User: A phenylalanine stands among the charged and polar residues of the N-terminal loop of my target, a thioesterase domain-containing protein from the Terrabacteria group.

Target: MKGRETFVDISSAEIVEQINTTREGSVWEILDIKLLSAEKDRVVATMPIGPNHRQQVGYLHGGISVVLAESLASLGTVLNIDASRQMAFGLEINANHLRPKREGQLTGVATPIHRGRTTHVWEIKISDENDKLVCVSRCTVAVVDRPPDNGNPFEKKLPSFG

Starting nanobody: QVQLVESGGGLVQAGGSLRLSCAVSGRKVNRLSFGWFRQAPGKEREFVAGIQGFGVARYVADSAKGRFTISRDNAKNSVYLQMDSLKPEDTALYYCAASERLGGIRVSRPGEYDYWGQGTQVTVSS

The predicted pose of the binder on its target:
Amino acid sequence: MKGRETFVDISSAEIVEQINTTREGSVWEILDIKLLSAEKDRVVATMPIGPNHRQQVGYLHGGISVVLAESLASLGTVLNIDASRQMAFGLEINANHLRPKREGQLTGVATPIHRGRTTHVWEIKISDENDKLVCVSRCTVAVVDRPPDNGNPFEKKLPSFG
Amino acid sequence: QVQLVESGGGLVQAGGSLRLSCAVSGRKVNRLSFGWFRQAPGKEREFVAGIQGFGVARYVADSAKGRFTISRDNAKNSVYLQMDSLKPEDTALYYCAASERLGGIRVSRPGEYDYWGQGTQVTVSS
Repeated sequence: MKGRETFVDISSAEIVEQINTTREGSVWEILDIKLLSAEKDRVVATMPIGPNHRQQVGYLHGGISVVLAESLASLGTVLNIDASRQMAFGLEINANHLRPKREGQLTGVATPIHRGRTTHVWEIKISDENDKLVCVSRCTVAVVDRPPDNGNPFEKKLPSFG
Repeated sequence: QVQLVESGGGLVQAGGSLRLSCAVSGRKVNRLSFGWFRQAPGKEREFVAGIQGFGVARYVADSAKGRFTISRDNAKNSVYLQMDSLKPEDTALYYCAASERLGGIRVSRPGEYDYWGQGTQVTVSS
């Protein structure tokens, strides 16, 4: 009985504020990814298209869209597990790049296809500022129990979000 | 060098409220995870409330559920424990603890924390 903790749900607005204020030192800062909404069945973020997002001839690099997609799927999975007892890490991601872009702003929307005990599968649709589809992605995130508290020195590492 | 300094303790009547503060120096609070622990005389240190620095979850001990709330203030670089509906059994020395790990920690485990404050005394009289 003593020492037991109760998980307290946090609102979408509070999650958005916390995530957006802890981007320093991460790819979210480098790519200027900003979270807009964080619900268990829908995660939304934006990302501009600037110099850090372009490939050598000036178009949005398709892999950068994949970074956004995986980031949203990973966060979505974390919202659906008890992160104190479970870990989430990307297992597979695929993407179809449907529209070239040189500039503008992207909006990514992740929704779950499957939320199982050991795997979560997300669909991510990324659209531009004119609501034109730029990328469609599917991401599988593995969910594993944290190792027992019996001497794993790697437990001090930050958990992977994808 | 991260340092934690608790304040806000004192004597309070049963049913009253206190807000404990944990002033953090040497690191921004949004770059750490935090826990509040307490220790009554003759008892082991026990978990009260915690927050992961990545910020998707807060936790509270069952004994404090509905009465205590942990929060952060990035502008003041501080962590708070709001304690409402205080009872004599809440009397203890309260400690703030911080971890370099931003997420995926077991907030109730003292071994997860790298830095500890000196504590602030809370005394609840009937």

Expert: That is target F7. Everything said here about binding comes from computed structures, with nothing measured. Numbering runs sequentially along each chain, without an antibody scheme, and each variant is compared with the parent sequence, the best design so far.

User: In CDR3, G104's backbone hydrogen-bonds to target R146, I105 grazes target S84 and R146, and R109 salt-bridges target D149. Is G104T+I105D+R109N an improvement or a regression?

Expert: A predicted regression, with no reliable pose. Losing the salt bridge may contribute, but the three effects cannot be separated.

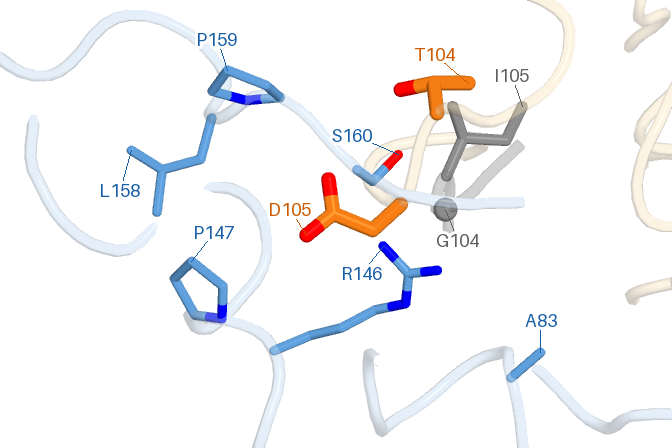
G104T and I105D near target A83, R146 and P147, with old side chains gray, new ones orange and target residues blue. In every panel, a dashed line is a polar contact in that particular model; a bond that most other predictions lack is treated as absent in the text.

User: What's the verdict on R31K+A57I+Y59N? Binder R31 hydrogen-bonds to target E24's backbone, A57 rests on target F7, and Y59 contacts target E5, F7 and S84 while hydrogen-bonding to D82.

Expert: Unfavorable: weaker predicted binding and an uncertain placement. Asparagine probably cannot cover the surface tyrosine does, though the other mutations may also matter.

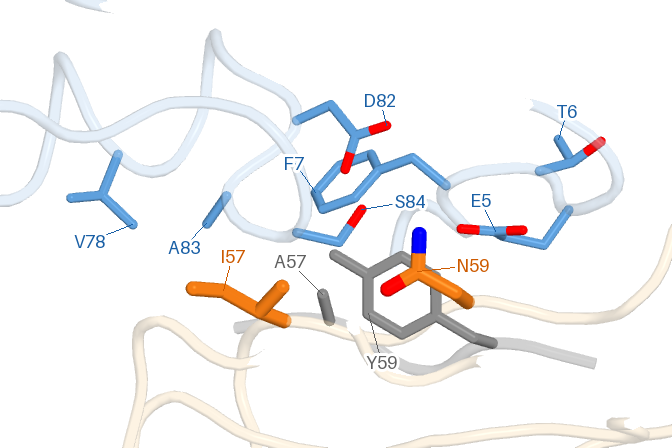
A57I and Y59N near target F7, D82 and S84.

User: Is N30R+G55D+R58S stronger or weaker? Binder N30 contacts target T21 and T22, G55 brushes target I10 and Q18, and R58 pairs backbones with target V8, touches I10 and salt-bridges E14.

Expert: Weaker, as modelled, without a dependable pose. Removing a positive charge and adding a negative one near target E14 plausibly hurts.

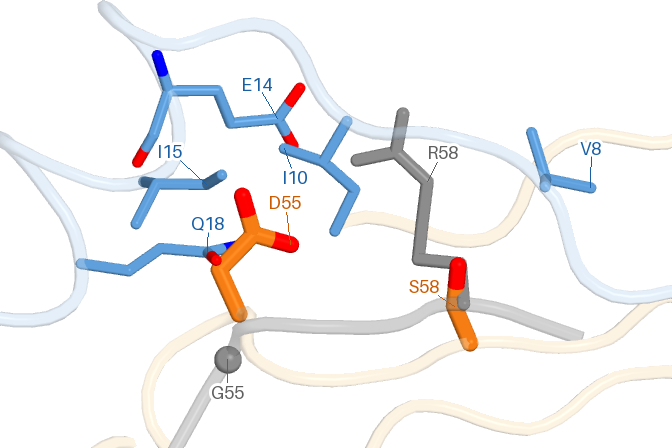
G55D and R58S, overlaid on the earlier pose, near target V8, I10 and E14.

User: Would F54I+L102R make binding worse or better? Binder F54 lies against target I19 and F161, while L102 has no consistent partner.

Expert: Worse, by prediction. No clear pose emerges, so contacts cannot say which mutation is responsible.

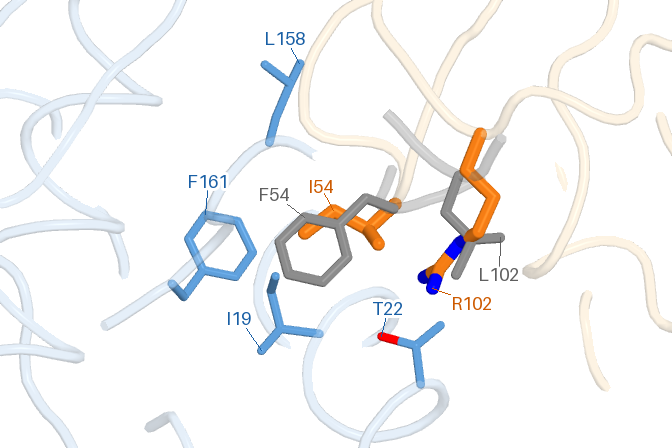
F54I and L102R near target I19, L158 and F161.

User: Binder R106 skims target S84, R146 and P147. Is R106Q an improvement or a regression?

Expert: Neither; it is predicted on par. Glutamine keeps the same light contacts, suggesting the charge matters little here. The parent sequence stays.

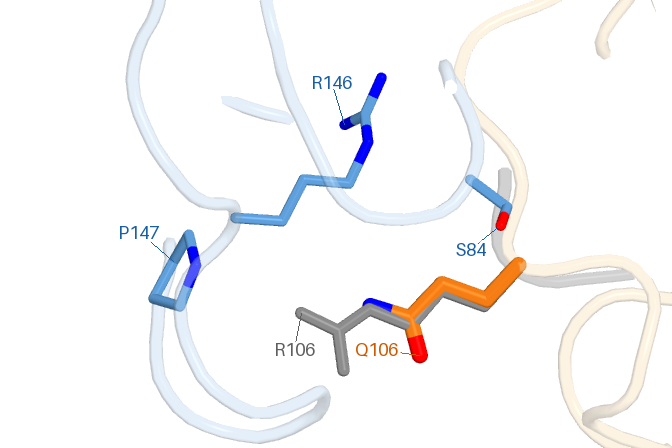
R106Q beside target S84, R146 and P147.

User: What's the verdict on Q52L+L102W+R106F? Binder Q52 grazes target A83 and S84, L102 lacks a steady contact, and R106 has those light ones.

Expert: Indifferent: no real predicted change, so none is kept. L52 meets target S84, W102 target V78, and F106 target R85 and R146 through P148. Binder G104 gains a backbone hydrogen bond with target A83, while binder S108 loses its bond to target E5. Gains and losses may cancel.

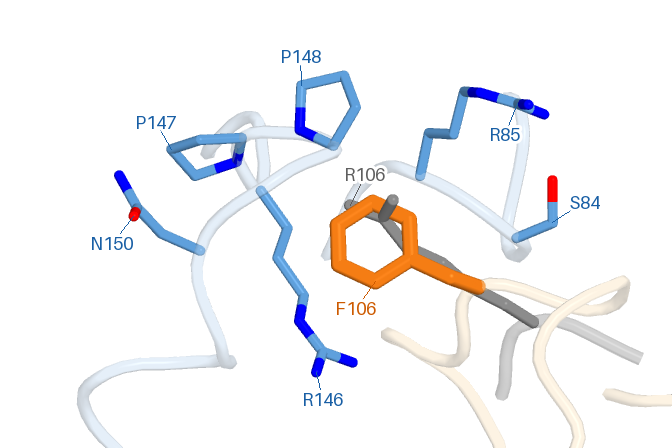
R106F among target R85, R146, P147 and P148.

User: Is F54N+V56Y+Y59G stronger or weaker? In CDR2, F54 covers target I19 and F161, V56 lightly meets hydrophobic target residues including I15 and V78, and Y59 engages target F7, D82 and S84.

Expert: Weaker in the prediction, with no settled pose. Stripping two aromatic side chains probably costs packing, and the new tyrosine may crowd the site.

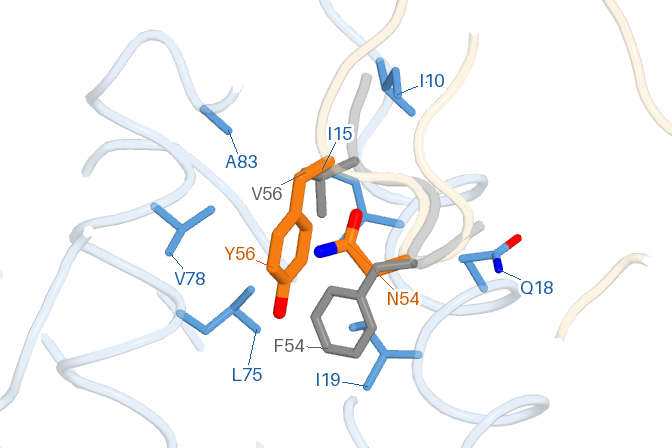
F54N and V56Y near target I15, I19, L75 and V78.

User: Would R31Y, replacing the CDR1 arginine bonded to target E24's backbone, be worse or better?

Expert: Worse, as computed, and the binder's position becomes uncertain. Arginine's flexible reach and hydrogen-bond donors may suit that backbone better than a rigid ring does.

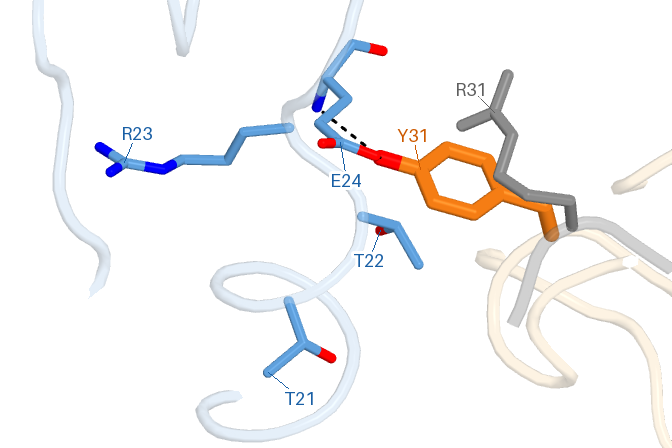
R31Y beside target T21 through E24.

User: Binder G55 brushes target I10 and Q18, A57 rests on target F7, and S108 hydrogen-bonds to target E5. Is G55Q+A57L+S108K an improvement or a regression?

Expert: A predicted regression, lacking a trustworthy pose. Position 57 may have little room, although neither enlargement there is tested alone.

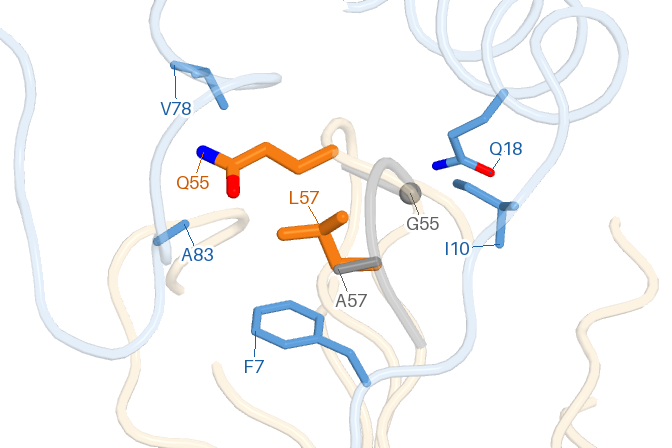
G55Q and A57L near target F7, I10 and Q18.

User: What's the verdict on R101N+L102I+S108D? Binder R101 lies against target K156, L102 has no regular partner, and S108 bonds to target E5.

Expert: Favorable: stronger predicted binding, making this the parent sequence. N101 grazes target K157 and L158, and I102 remains unengaged. D108 salt-bridges target R85, though like charges now meet between binder D108 and target E5, and binder R109 and target R85. The bridge may help, as may removing an arginine beside a lysine, but neither is isolated.

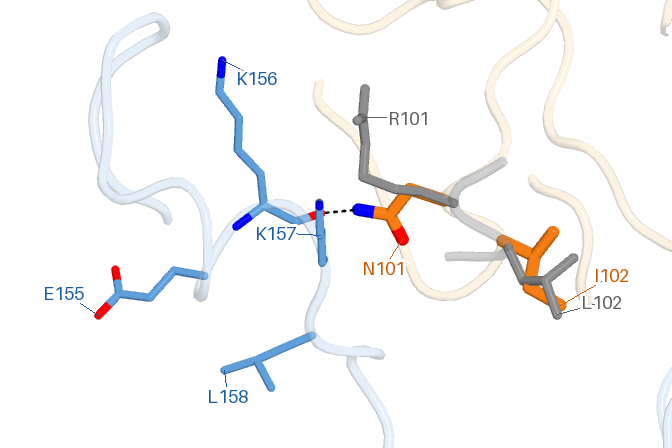
R101N and L102I near target E155 through L158.

User: Is N101M stronger or weaker, given that asparagine only grazes target K157 and L158?

Expert: Far weaker by prediction, with no reliable placement. Such light contacts do not explain a loss this large.

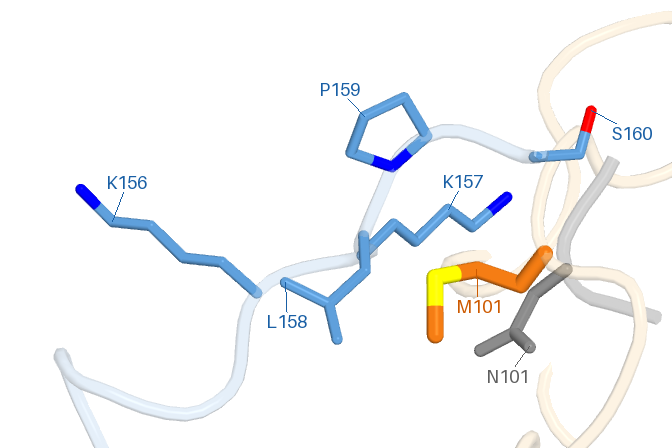
N101M beside target K156 through S160.

User: Would V56I+G103D+G104P be worse or better? Binder V56 skims target F7, I10 and L79, G103 skims target P159 and S160, and G104's backbone bonds to target R146.

Expert: Much worse, as modelled, and the pose is unresolved. Replacing both glycines may distort CDR3, especially as proline restricts the backbone, but V56I could contribute.

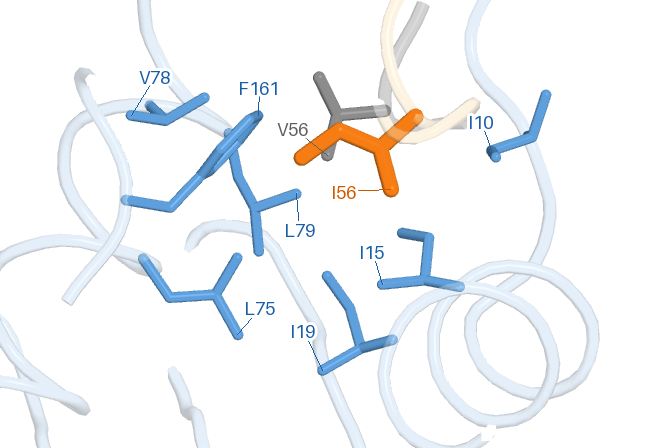
V56I among target I10, I15, V78 and L79.

User: Binder Y59 hydrogen-bonds to target D82 and S84, R106 bonds to the backbone of target R146 through P148, and D108 bridges to target R85. Is Y59Q+R106D+D108H an improvement or a regression?

Expert: A large predicted regression, without a credible pose. Disturbing several polar links together is the likely cause.

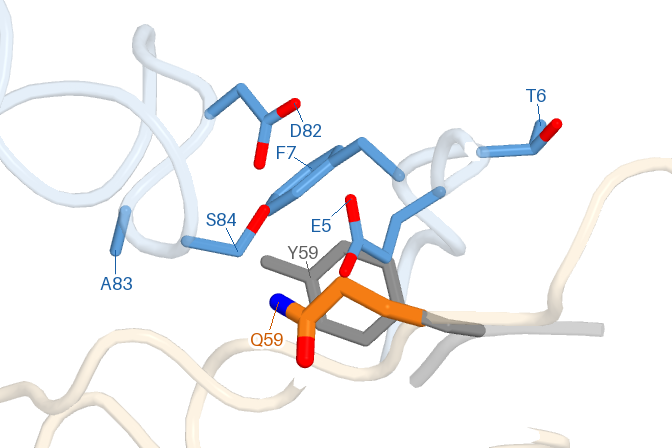
Y59Q near target F7, D82 and S84.

User: What's the verdict on G55I? That glycine only brushes target I10 and Q18.

Expert: Favorable: much stronger predicted binding, and it joins the parent sequence. I55 nestles against target I15, V78 and L79, probably burying a hydrophobic patch that glycine leaves open. Nearby, binder F54 gains target V78 and binder V56 gains target E14, while binder R58 leaves target I10. Binder R109 also no longer sits close to target R85.

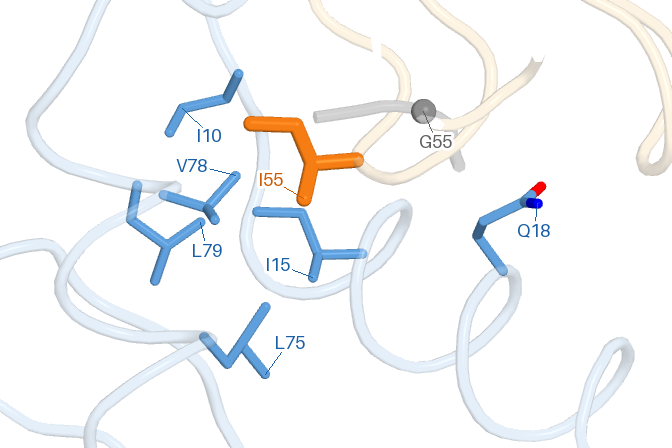
G55I among target I15, Q18, V78 and L79.

User: Is Q52L+F54L stronger or weaker? Binder Q52 grazes target A83 and S84, and F54 presses on target I19, L75 and V78.

Expert: Stronger in the prediction, so both are carried forward. L52 sits against target A83 and S84, L54 retains target I19, and binder V107 gains target S84. Closer packing on that loop may help, though Q52L also appears in an earlier neutral variant, and neither mutation earns sole credit.

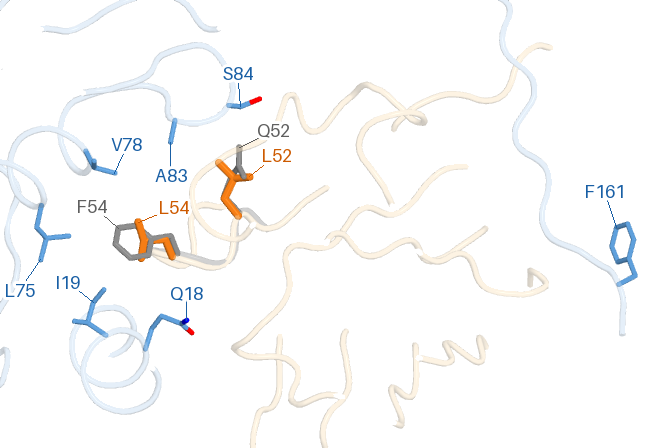
Q52L and F54L near target I19, A83 and S84.

User: Would L52I+R58I+Y59F be worse or better? Binder L52 covers target A83 and S84, R58 bonds to target V8 and E14, and Y59 lies on target F7 and hydrogen-bonds to D82 and S84.

Expert: Far worse, as computed, so the parent sequence stays. I52 keeps the same partners. I58 lacks the salt bridge and shifts its backbone bond to target F7, while F59 touches target R4, T6 and S84 without either hydrogen bond. Those polar losses probably outweigh new packing by binder V56 and R106 on target I10 and R146.

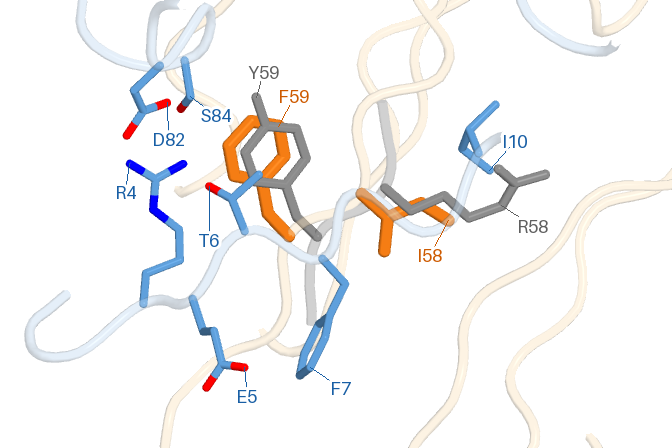
R58I and Y59F near target T6, F7, D82 and S84.

User: Which design is best overall, and what does this target want?

Expert: The best carries Q52L+F54L+G55I+R101N+L102I+S108D. It is predicted to bind far better than the start, with a confidently modelled interface.

Final sequence: QVQLVESGGGLVQAGGSLRLSCAVSGRKVNRLSFGWFRQAPGKEREFVAGILGLIVARYVADSAKGRFTISRDNAKNSVYLQMDSLKPEDTALYYCAASENIGGIRVDRPGEYDYWGQGTQVTVSS

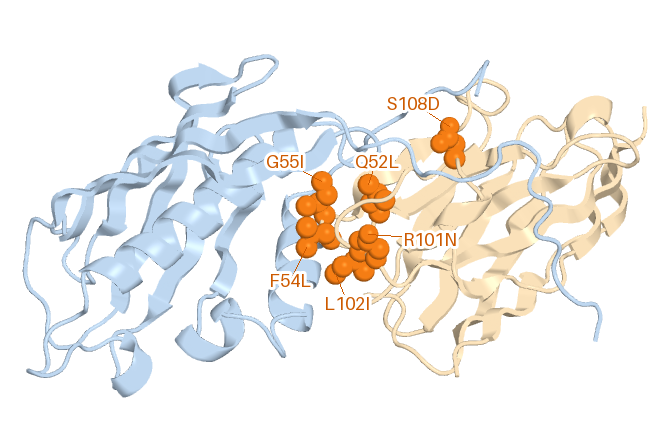
The final complex, with the target pale blue, the binder pale orange and side chains that differ from the start as orange spheres.

The predictions favor a hydrophobic CDR2 flanked by polar anchors. The clearest gain is isoleucine at binder position 55, against target V78 and L79. Leucines at 52 and 54, favored as a pair, meet target A83, S84 and I19. Binder R58 supplies a positive charge for target E14 and backbone pairing with V8, while binder Y59 offers a ring to target F7 and hydrogen bonds to D82 and S84.

In CDR3, the favored design has asparagine at 101, glycine at 104 bonding to target R146, and aspartate at 108 facing target R85.

The predictions disfavor tyrosine at binder position 31 and methionine at 101. With less certainty, because those mutations come in groups, they also disfavor enlarging binder V56 or A57, replacing G103 or G104, and giving up the polar groups of R58 and Y59.